# A nanobody against the exposed strands of a MoaD/ThiS family protein

This site on a MoaD/ThiS family protein from Sedimentibacter mixes two kinds of chemistry. Tryptophan, methionine, isoleucine and phenylalanine side chains offer nonpolar surface, while the neighbouring loops and glycine-tipped tail present polar backbone. A binder has to cover the first while finding partners for, or leaving water around, the second. All structures and outcomes here are computed predictions, untested by experiment.

Target sequence: MITIKLNLTLIYIVGKKVIELDVKCPVSLHELISKVGLTQSEIGMIIKNGRWAPMDCIVEENDVIQLFPHLEGG

Starting nanobody: EVQLVESGGGLVQPGGSLRLSCAASGRLSSNYYMGWFRQAPGKGRELVASISIGSGFTYYPDSVEGRFTISRDNAKRMVYLQMNSLRAEDTAVYYCAAARYGYDGSMKEYWGQGTQVTVSS

A model of the two together, with the target as the first chain:
Amino acid sequence: MITIKLNLTLIYIVGKKVIELDVKCPVSLHELISKVGLTQSEIGMIIKNGRWAPMDCIVEENDVIQLFPHLEGG
Amino acid sequence: EVQLVESGGGLVQPGGSLRLSCAASGRLSSNYYMGWFRQAPGKGRELVASISIGSGFTYYPDSVEGRFTISRDNAKRMVYLQMNSLRAEDTAVYYCAAARYGYDGSMKEYWGQGTQVTVSS
Repeated sequence: MITIKLNLTLIYIVGKKVIELDVKCPVSLHELISKVGLTQSEIGMIIKNGRWAPMDCIVEENDVIQLFPHLEGG
Repeated sequence: EVQLVESGGGLVQPGGSLRLSCAASGRLSSNYYMGWFRQAPGKGRELVASISIGSGFTYYPDSVEGRFTISRDNAKRMVYLQMNSLRAEDTAVYYCAAARYGYDGSMKEYWGQGTQVTVSS
């Protein structure tokens, strides 16, 4: 089970605050981002298990991923 | 490229407060996020606060939640870390960092030189 927590405007894009995925691990975070309906350009910060993470990191079983947007106008 | 300069470190008594500042230069846009890391002697660097420059959303690990506050002033290109209720275990070199994502999904990171914080009686 992988947990993806969406924040701020990402909630409105995805329609959910939290998504729990039962997928085969290991899996790339980039693939999971696509799977939940987000694009790379919509994400401003990723926290994996309390640490900064790249979008191309590998996600393992029971990982908690927190996704934060960046706002337009930057 | 982004260049980061920390300031505000020093010696403080347990229970005291200290405010760290990070001045950013170069191209810092809304697609960056910034944070503070710390490294105590003999230990690895650990994240203590993050902020998304565009959204203003923050993250803190449990060890500092309620005691540390990260904030930004985008007009001045500054990020701050307010540290309250300081403890001896908060003694470390504190580093300001910034990151953004490349087109390939990699993380491009930039680091300051560090500022020493010492909590001692």

Numbering runs sequentially along each chain, with no antibody scheme, and residues belong to the nanobody unless marked as the target's. At the start, Tyr33, Phe37, Leu47, Ala97, Ala99 and Met107 surround target Trp52. CDR2 reaches target Leu8, Ile47 and Phe68, and CDR3 forms hydrogen bonds along the target's loops. Each step modifies the template, meaning the best design so far, and is compared with it.

## The target's tryptophan and the surrounding loops

The first step, Ala99Tyr, lowers predicted affinity. In the template, this CDR3 methyl group rests against target Trp52. With tyrosine there, the complex can no longer be modelled reliably, plausibly because the ring needs space that the tryptophan occupies. Alanine stays.

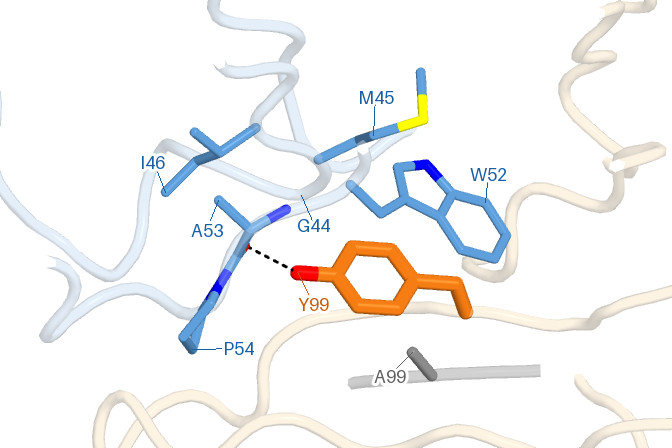
Ala99Tyr near target Met45 and Trp52, with the old side chain gray, the new one orange and target residues blue. Dashes in these pictures mark polar contacts in a single prediction; the description keeps to bonds found in a majority of the models.

Tyr33Ser/Tyr103His also has a negative predicted effect and is dropped. Tyr33 in CDR1 covers target Gly44, Met45 and Trp52, whereas Tyr103 in CDR3 uses its backbone to bond to target Gln40. The variant's placement is uncertain. Serine could hardly cover the same surface, but the two replacements cannot be judged separately.

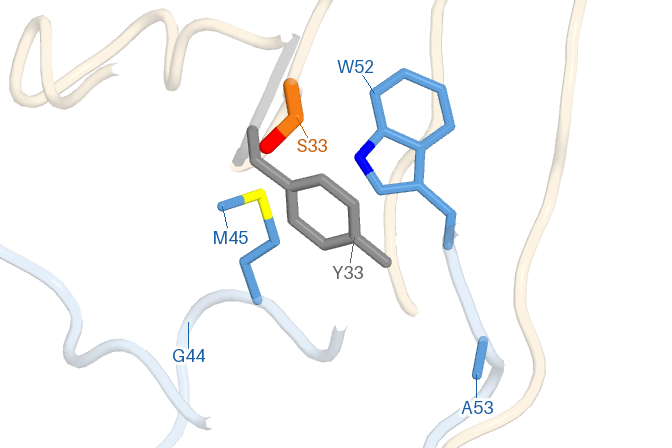
Tyr33Ser beside target Gly44, Met45 and Trp52.

With Ser55Phe, predicted affinity is lower. This CDR2 serine only grazes target Pro69 and Leu71. A ring might seem a good match for them, yet no dependable binding geometry emerges, and the contacts do not say why. The template keeps serine.

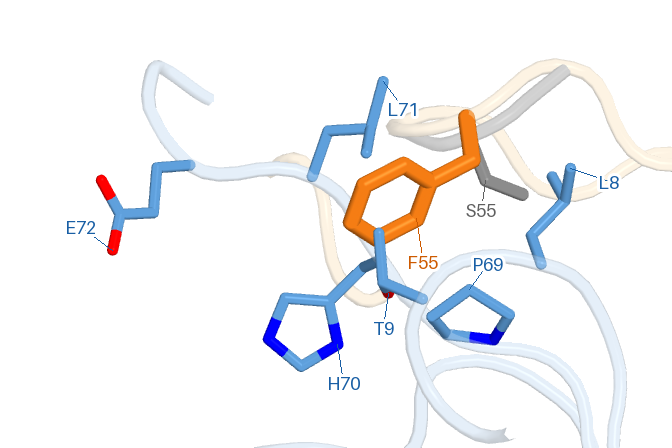
Ser55Phe laid onto the earlier pose, near target Pro69, His70 and Leu71.

Gly102Tyr leaves predicted affinity essentially unchanged. The CDR3 glycine's backbone bond to target Gln40 disappears, and tyrosine finds no lasting partner. Elsewhere, Phe37 reaches target Gly50 and Ser55 bonds to the backbone of target Leu71, while Tyr101 slips off target Ile46 and Pro54. These changes may simply cancel, and the replacement is not adopted.

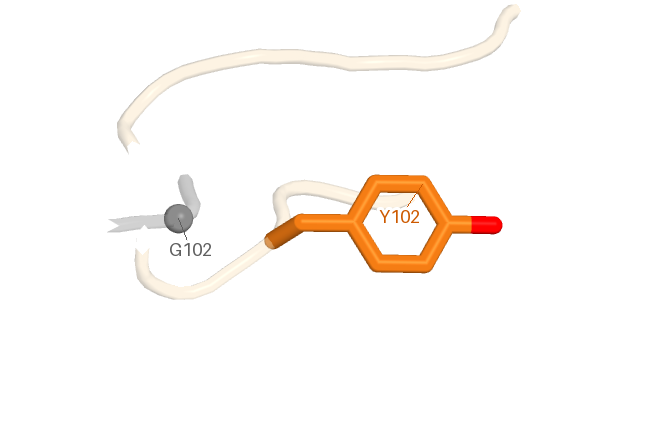
Gly102Tyr, with no target residue close enough to be drawn.

The predicted effect of Tyr101Ala is negative. This CDR3 tyrosine lies against target Ile46, Pro54 and Met55 and hydrogen bonds to the backbone of target Ile46 and Ala53. Alanine removes ring and hydroxyl together, leaving the binding mode unresolved. The side chain appears to matter, though this step cannot tell which part, and it is retained.

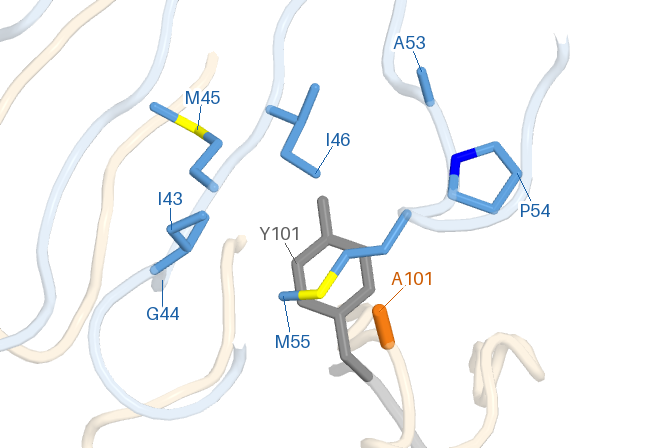
Tyr101Ala laid onto the earlier pose, among target Ile46, Ala53, Pro54 and Met55.

## The target strand around Met45

Ser52Leu/Gly54Asp gives higher predicted affinity and becomes the template. In CDR2, Ser52 has no persistent contact, while leucine reaches target Met45. Asp54 skims target His70 and Leu71, little more than the glycine did. Ser55 also meets target Glu72, and the backbone of framework Arg45 bonds to target Arg51. Leucine against methionine is a natural nonpolar pairing and may explain the gain, but neither replacement is tested alone.

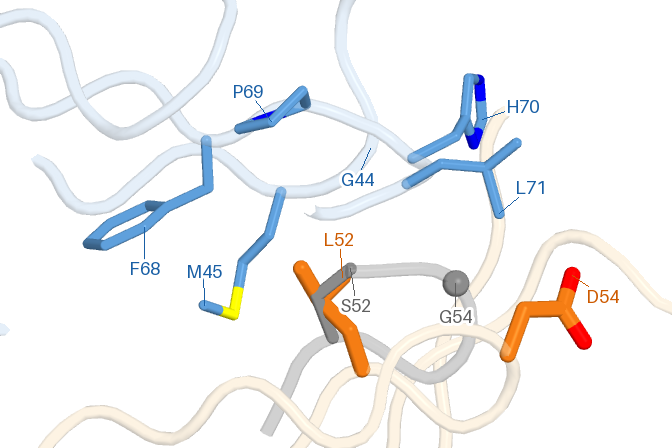
Ser52Leu/Gly54Asp near target Met45, His70 and Leu71.

Next, Tyr101Phe makes predicted affinity much higher and is carried forward. Without the hydroxyl, the bonds to the backbone of target Ile46 and Ala53 vanish. The ring stays on target Gly44, Met45 and Ile46, but exchanges target Pro54 and Met55 for target Trp52.

The whole nanobody shifts as well. Framework Leu47 gains contact with target Ile47 and a backbone-to-backbone bond with target Gly50, and Leu52 now meets target Leu71. In return, Tyr33 leaves target Gly44, Ser50 loosens from target Met45, and the Arg45 bond goes. A reasonable inference is that the hydroxyl had tethered the nanobody in a less favorable position.

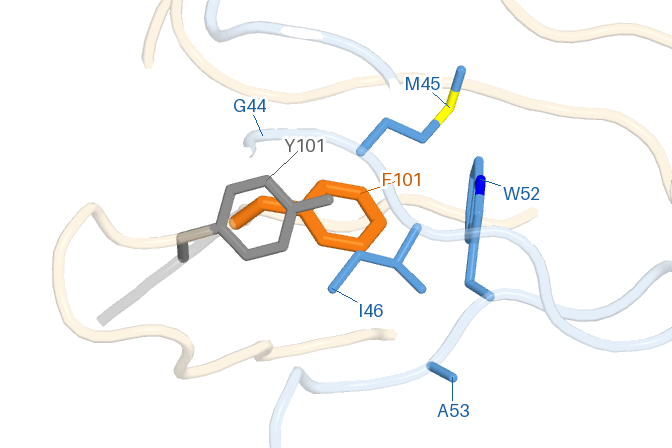
Tyr101Phe, with the old binder laid onto the new pose, beside target Gly44, Met45, Ile46 and Trp52.

## The nanobody face opposite target Trp52, and its rim

Gly35Ala/Ser55Pro sends predicted affinity far lower and is discarded. Gly35 in CDR1 only brushes target Trp52. Alanine makes fuller contact, but Leu47 loses its own hold on that ring. Proline, meanwhile, gives up the serine's faint contact with target Leu71. The added methyl could be displacing the tryptophan, or proline could be distorting CDR2.

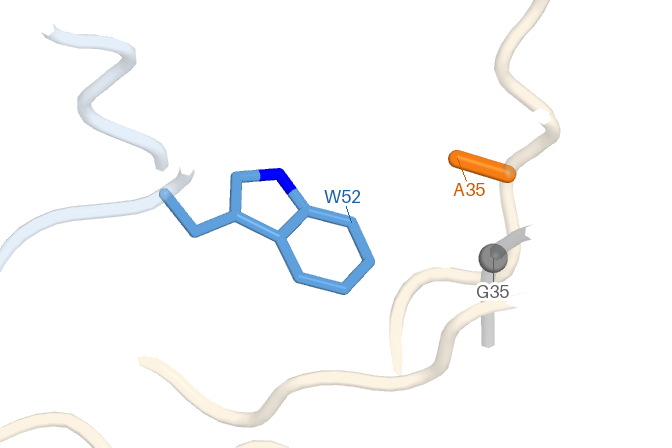
Gly35Ala next to target Trp52.

Gly35Leu/Asp54Ile likewise has a strongly negative predicted effect, so the template stands. Gly35 is at the edge of target Trp52, and Asp54 now lies lightly against target Gly73 and Gly74. The variant has no well-defined placement. Crowding at position 35 would fit both this step and the previous one, although each includes a second replacement.

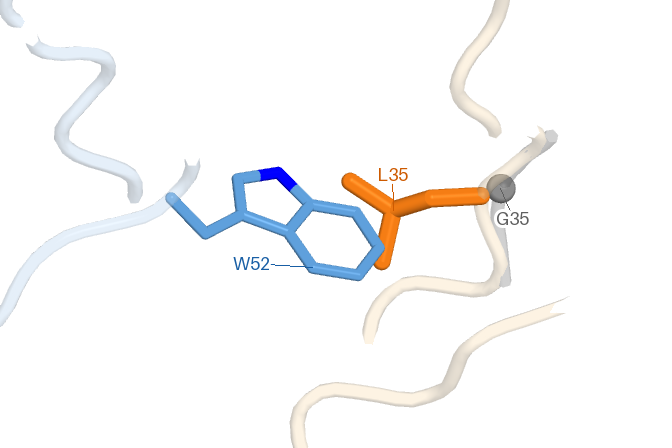
Gly35Leu laid onto the earlier pose, against target Trp52.

Predicted affinity is much lower for Tyr33Gln, which is set aside. Glutamine touches target Met45 and Trp52 just as tyrosine does, so the identity of the partners explains nothing. A broad aromatic ring probably suits these nonpolar side chains better than a flexible amide, consistent with the earlier loss involving serine here.

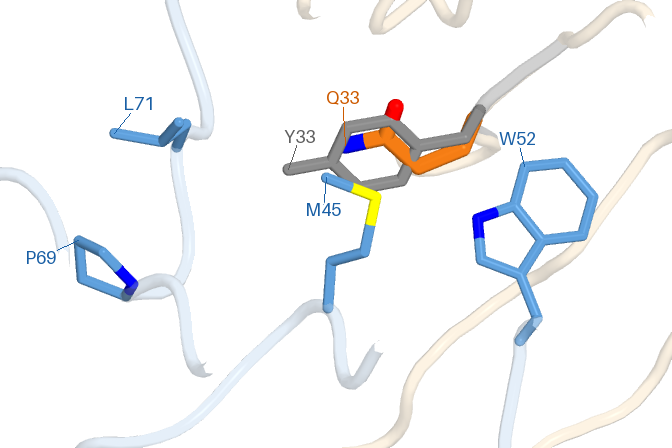
Tyr33Gln beside target Met45 and Trp52.

Asn31Gln/Ala99Ile is another large negative in the predictions, and neither replacement is kept. Asn31 in CDR1 lies against target Glu72, and Ala99 against target Trp52. No trustworthy complex is obtained with the longer side chains. Given the tyrosine result, bulk at position 99 is the likelier cause.

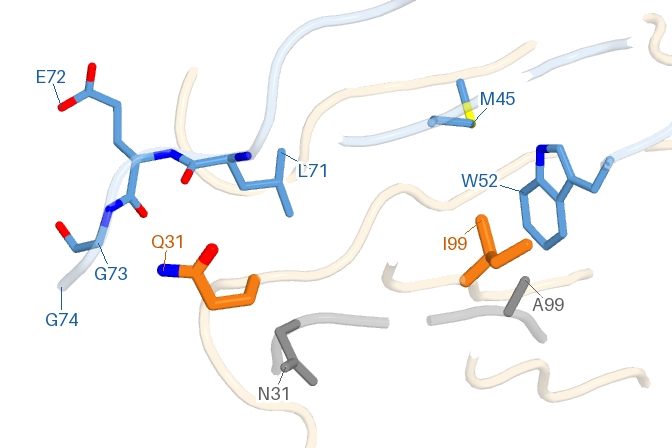
Asn31Gln/Ala99Ile with target Met45, Trp52, Leu71 and Glu72.

For Asn31Leu/Tyr103Ser, predicted affinity is far lower, leaving the template unchanged. Leucine loses the contact with target Glu72, and serine loses those that Tyr103 now makes with target Ser41 and His70. The nanobody moves, taking Leu52 off target Leu71 and Phe101 off target Gly44 and Met45. New bonds form from Tyr32 to the backbone of target Gly44, and from Tyr33 to that of target Ile46 and Ala53. They apparently do not make up for the lost packing.

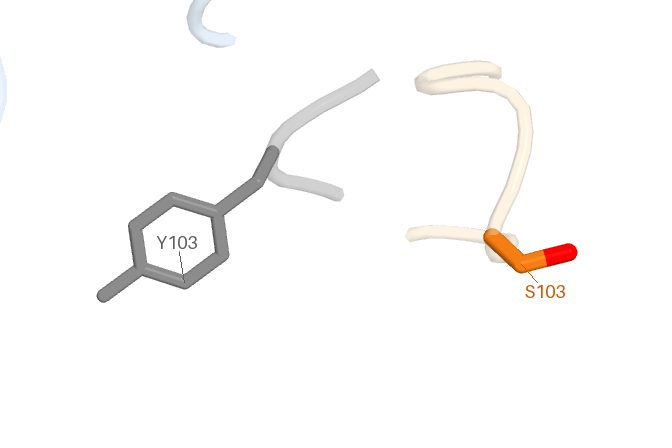
Tyr103Ser, with the old binder laid onto the new pose and no target residue near enough to draw.

Ser50Arg/Ala99Val has a large negative predicted effect and is not retained. Ser50 in CDR2 sits just within reach of target Met45 and Trp52, with Ala99 on the same tryptophan. The variant's binding mode is uncertain. Arginine would bring bulk and charge into nonpolar surroundings, and even valine may be too large at position 99; either could be responsible.

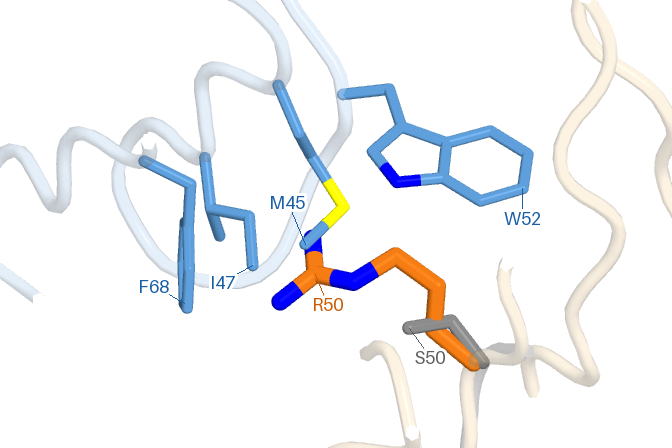
Ser50Arg laid onto the earlier pose, near target Met45, Ile47, Trp52 and Phe68.

## The target's tail and neighbouring strands

Leu52His/Ala98Val raises predicted affinity, and the pair enters the template. Histidine lies against target Leu71 as leucine did, and valine in CDR3 remains as marginal to target Trp52 as alanine was. The contacts therefore do not account for the gain. Histidine may suit a partly exposed position, or valine may steady the base of CDR3.

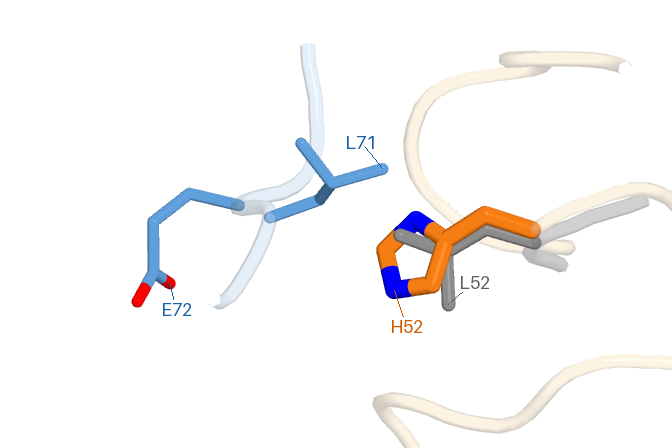
Leu52His beside target Leu71 and Glu72.

With Phe101Tyr, predicted affinity is much lower. The restored hydroxyl brings back the bonds to the backbone of target Ile46 and Ala53. The ring still covers target Gly44, Met45 and Ile46, but trades target Trp52 for target Ala53. The comparison thus favors phenylalanine in both directions, suggesting that these bonds do not repay the cost of burying a hydroxyl and repositioning the ring. Phe101 remains.

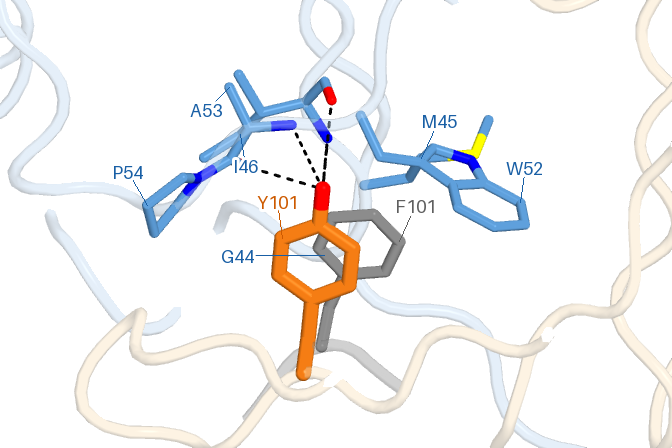
Phe101Tyr among target Met45, Ile46, Trp52 and Ala53.

The predicted effect of Phe57Ile/Asp104Gly is strongly negative, and both are left behind. Phe57 in CDR2 spans target Leu8, Phe68 and Leu71, whereas isoleucine reaches only the last. In CDR3, glycine preserves Asp104's backbone bond to target Gln40. Tyr59 loses packing against target Gln66, and Tyr103 against target Ser41, while Asn31 meets target Gly73 and Asp54 bonds to the backbone of target Gly74. Reduced nonpolar coverage is a plausible cause, though a more flexible CDR3 may contribute.

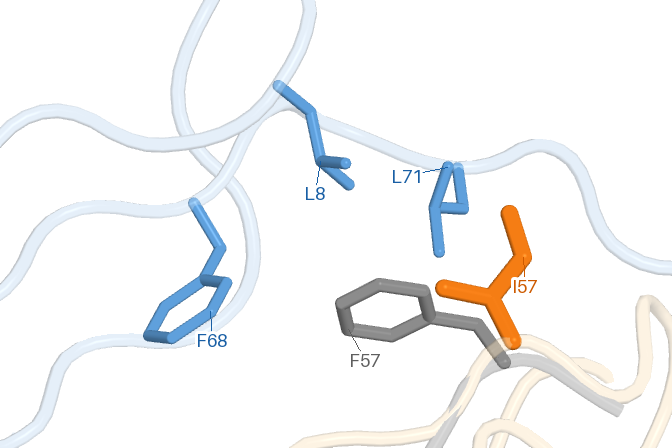
Phe57Ile facing target Leu8, Phe68 and Leu71.

Tyr59Arg/Tyr103Arg yields lower predicted affinity and is not adopted. Tyr59 in CDR2 rests on target Ile47, Gln66 and Phe68 and bonds to the glutamine. Arginine keeps that bond and the contact with target Phe68, and adds a bond to target Asn7, but leaves target Ile47. Arg103 stays on target His70 and replaces packing against target Ser41 with a bond to its backbone. Phe37 also gains target Arg51. Again, extra hydrogen bonds seem a poor exchange for aromatic surface.

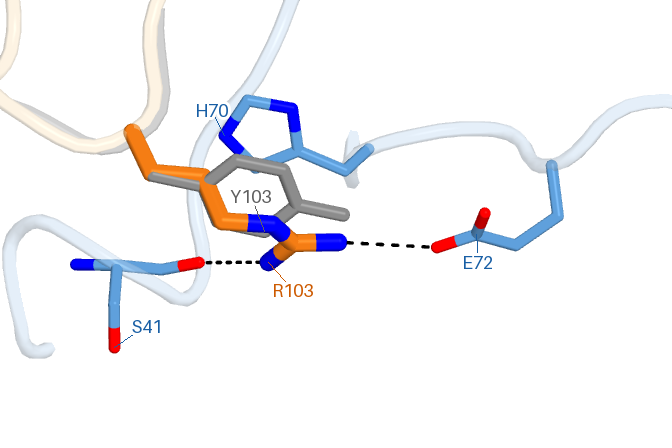
Tyr103Arg near target Ser41, His70 and Glu72.

Ser50Tyr/Glu109Leu makes predicted affinity far lower, so the template is kept. Ser50 only skims target Met45 and Trp52, and Glu109 in CDR3 is peripheral to the same tryptophan. The variant cannot be placed with assurance. As with arginine, position 50 may lack room for a large side chain, but the leucine's part is unknown.

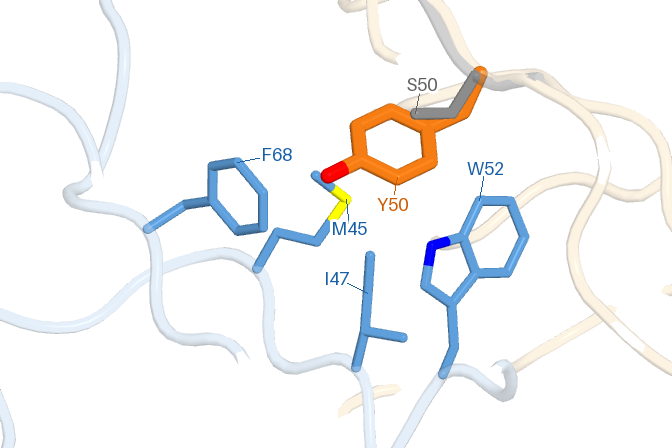
Ser50Tyr laid onto the earlier pose, near target Met45, Ile47, Trp52 and Phe68.

## The whole interface

The best design carries Ser52His/Gly54Asp/Ala98Val/Tyr101Phe relative to the start. Its predicted affinity is much higher, and its interface is modelled with confidence.

Final nanobody: EVQLVESGGGLVQPGGSLRLSCAASGRLSSNYYMGWFRQAPGKGRELVASIHIDSGFTYYPDSVEGRFTISRDNAKRMVYLQMNSLRAEDTAVYYCAVARFGYDGSMKEYWGQGTQVTVSS

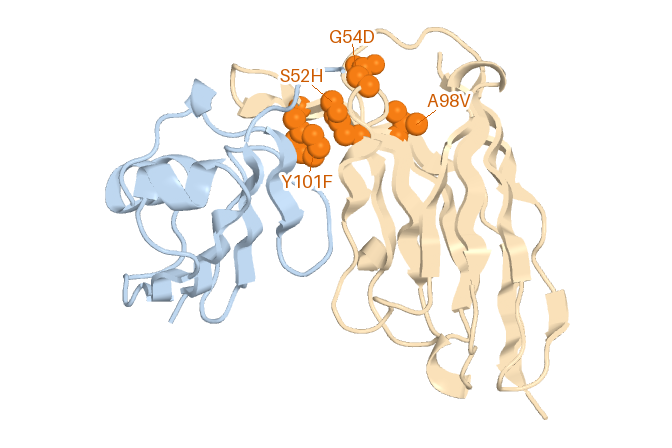
The final complex, with the target pale blue, the nanobody pale orange and side chains that differ from the start as orange spheres.

The predictions favor a close-fitting, largely nonpolar enclosure for target Trp52, built from Tyr33, Phe37, Leu47, Ala97, Ala99, Phe101 and Met107. The clearest preferences are phenylalanine at 101 along the target's Gly44 to Ile46 strand, tyrosine at 33 over target Met45, and a small residue at 99. Gly35 and Ser50 also seem best left small, though that evidence comes from paired replacements.

Around this core, paired steps support Phe57 on target Leu8, Phe68 and Leu71, Tyr59 on target Ile47 and Gln66, and Tyr103 on target Ser41 and His70. His52 lies against target Leu71, and the backbones of Leu47, Asp104 and Gly105 bond to target Gly50, Gln40 and Met55, respectively. The predictions argue against crowding the tryptophan, placing a hydroxyl on the ring at 101, or giving up aromatic coverage for additional hydrogen bonds.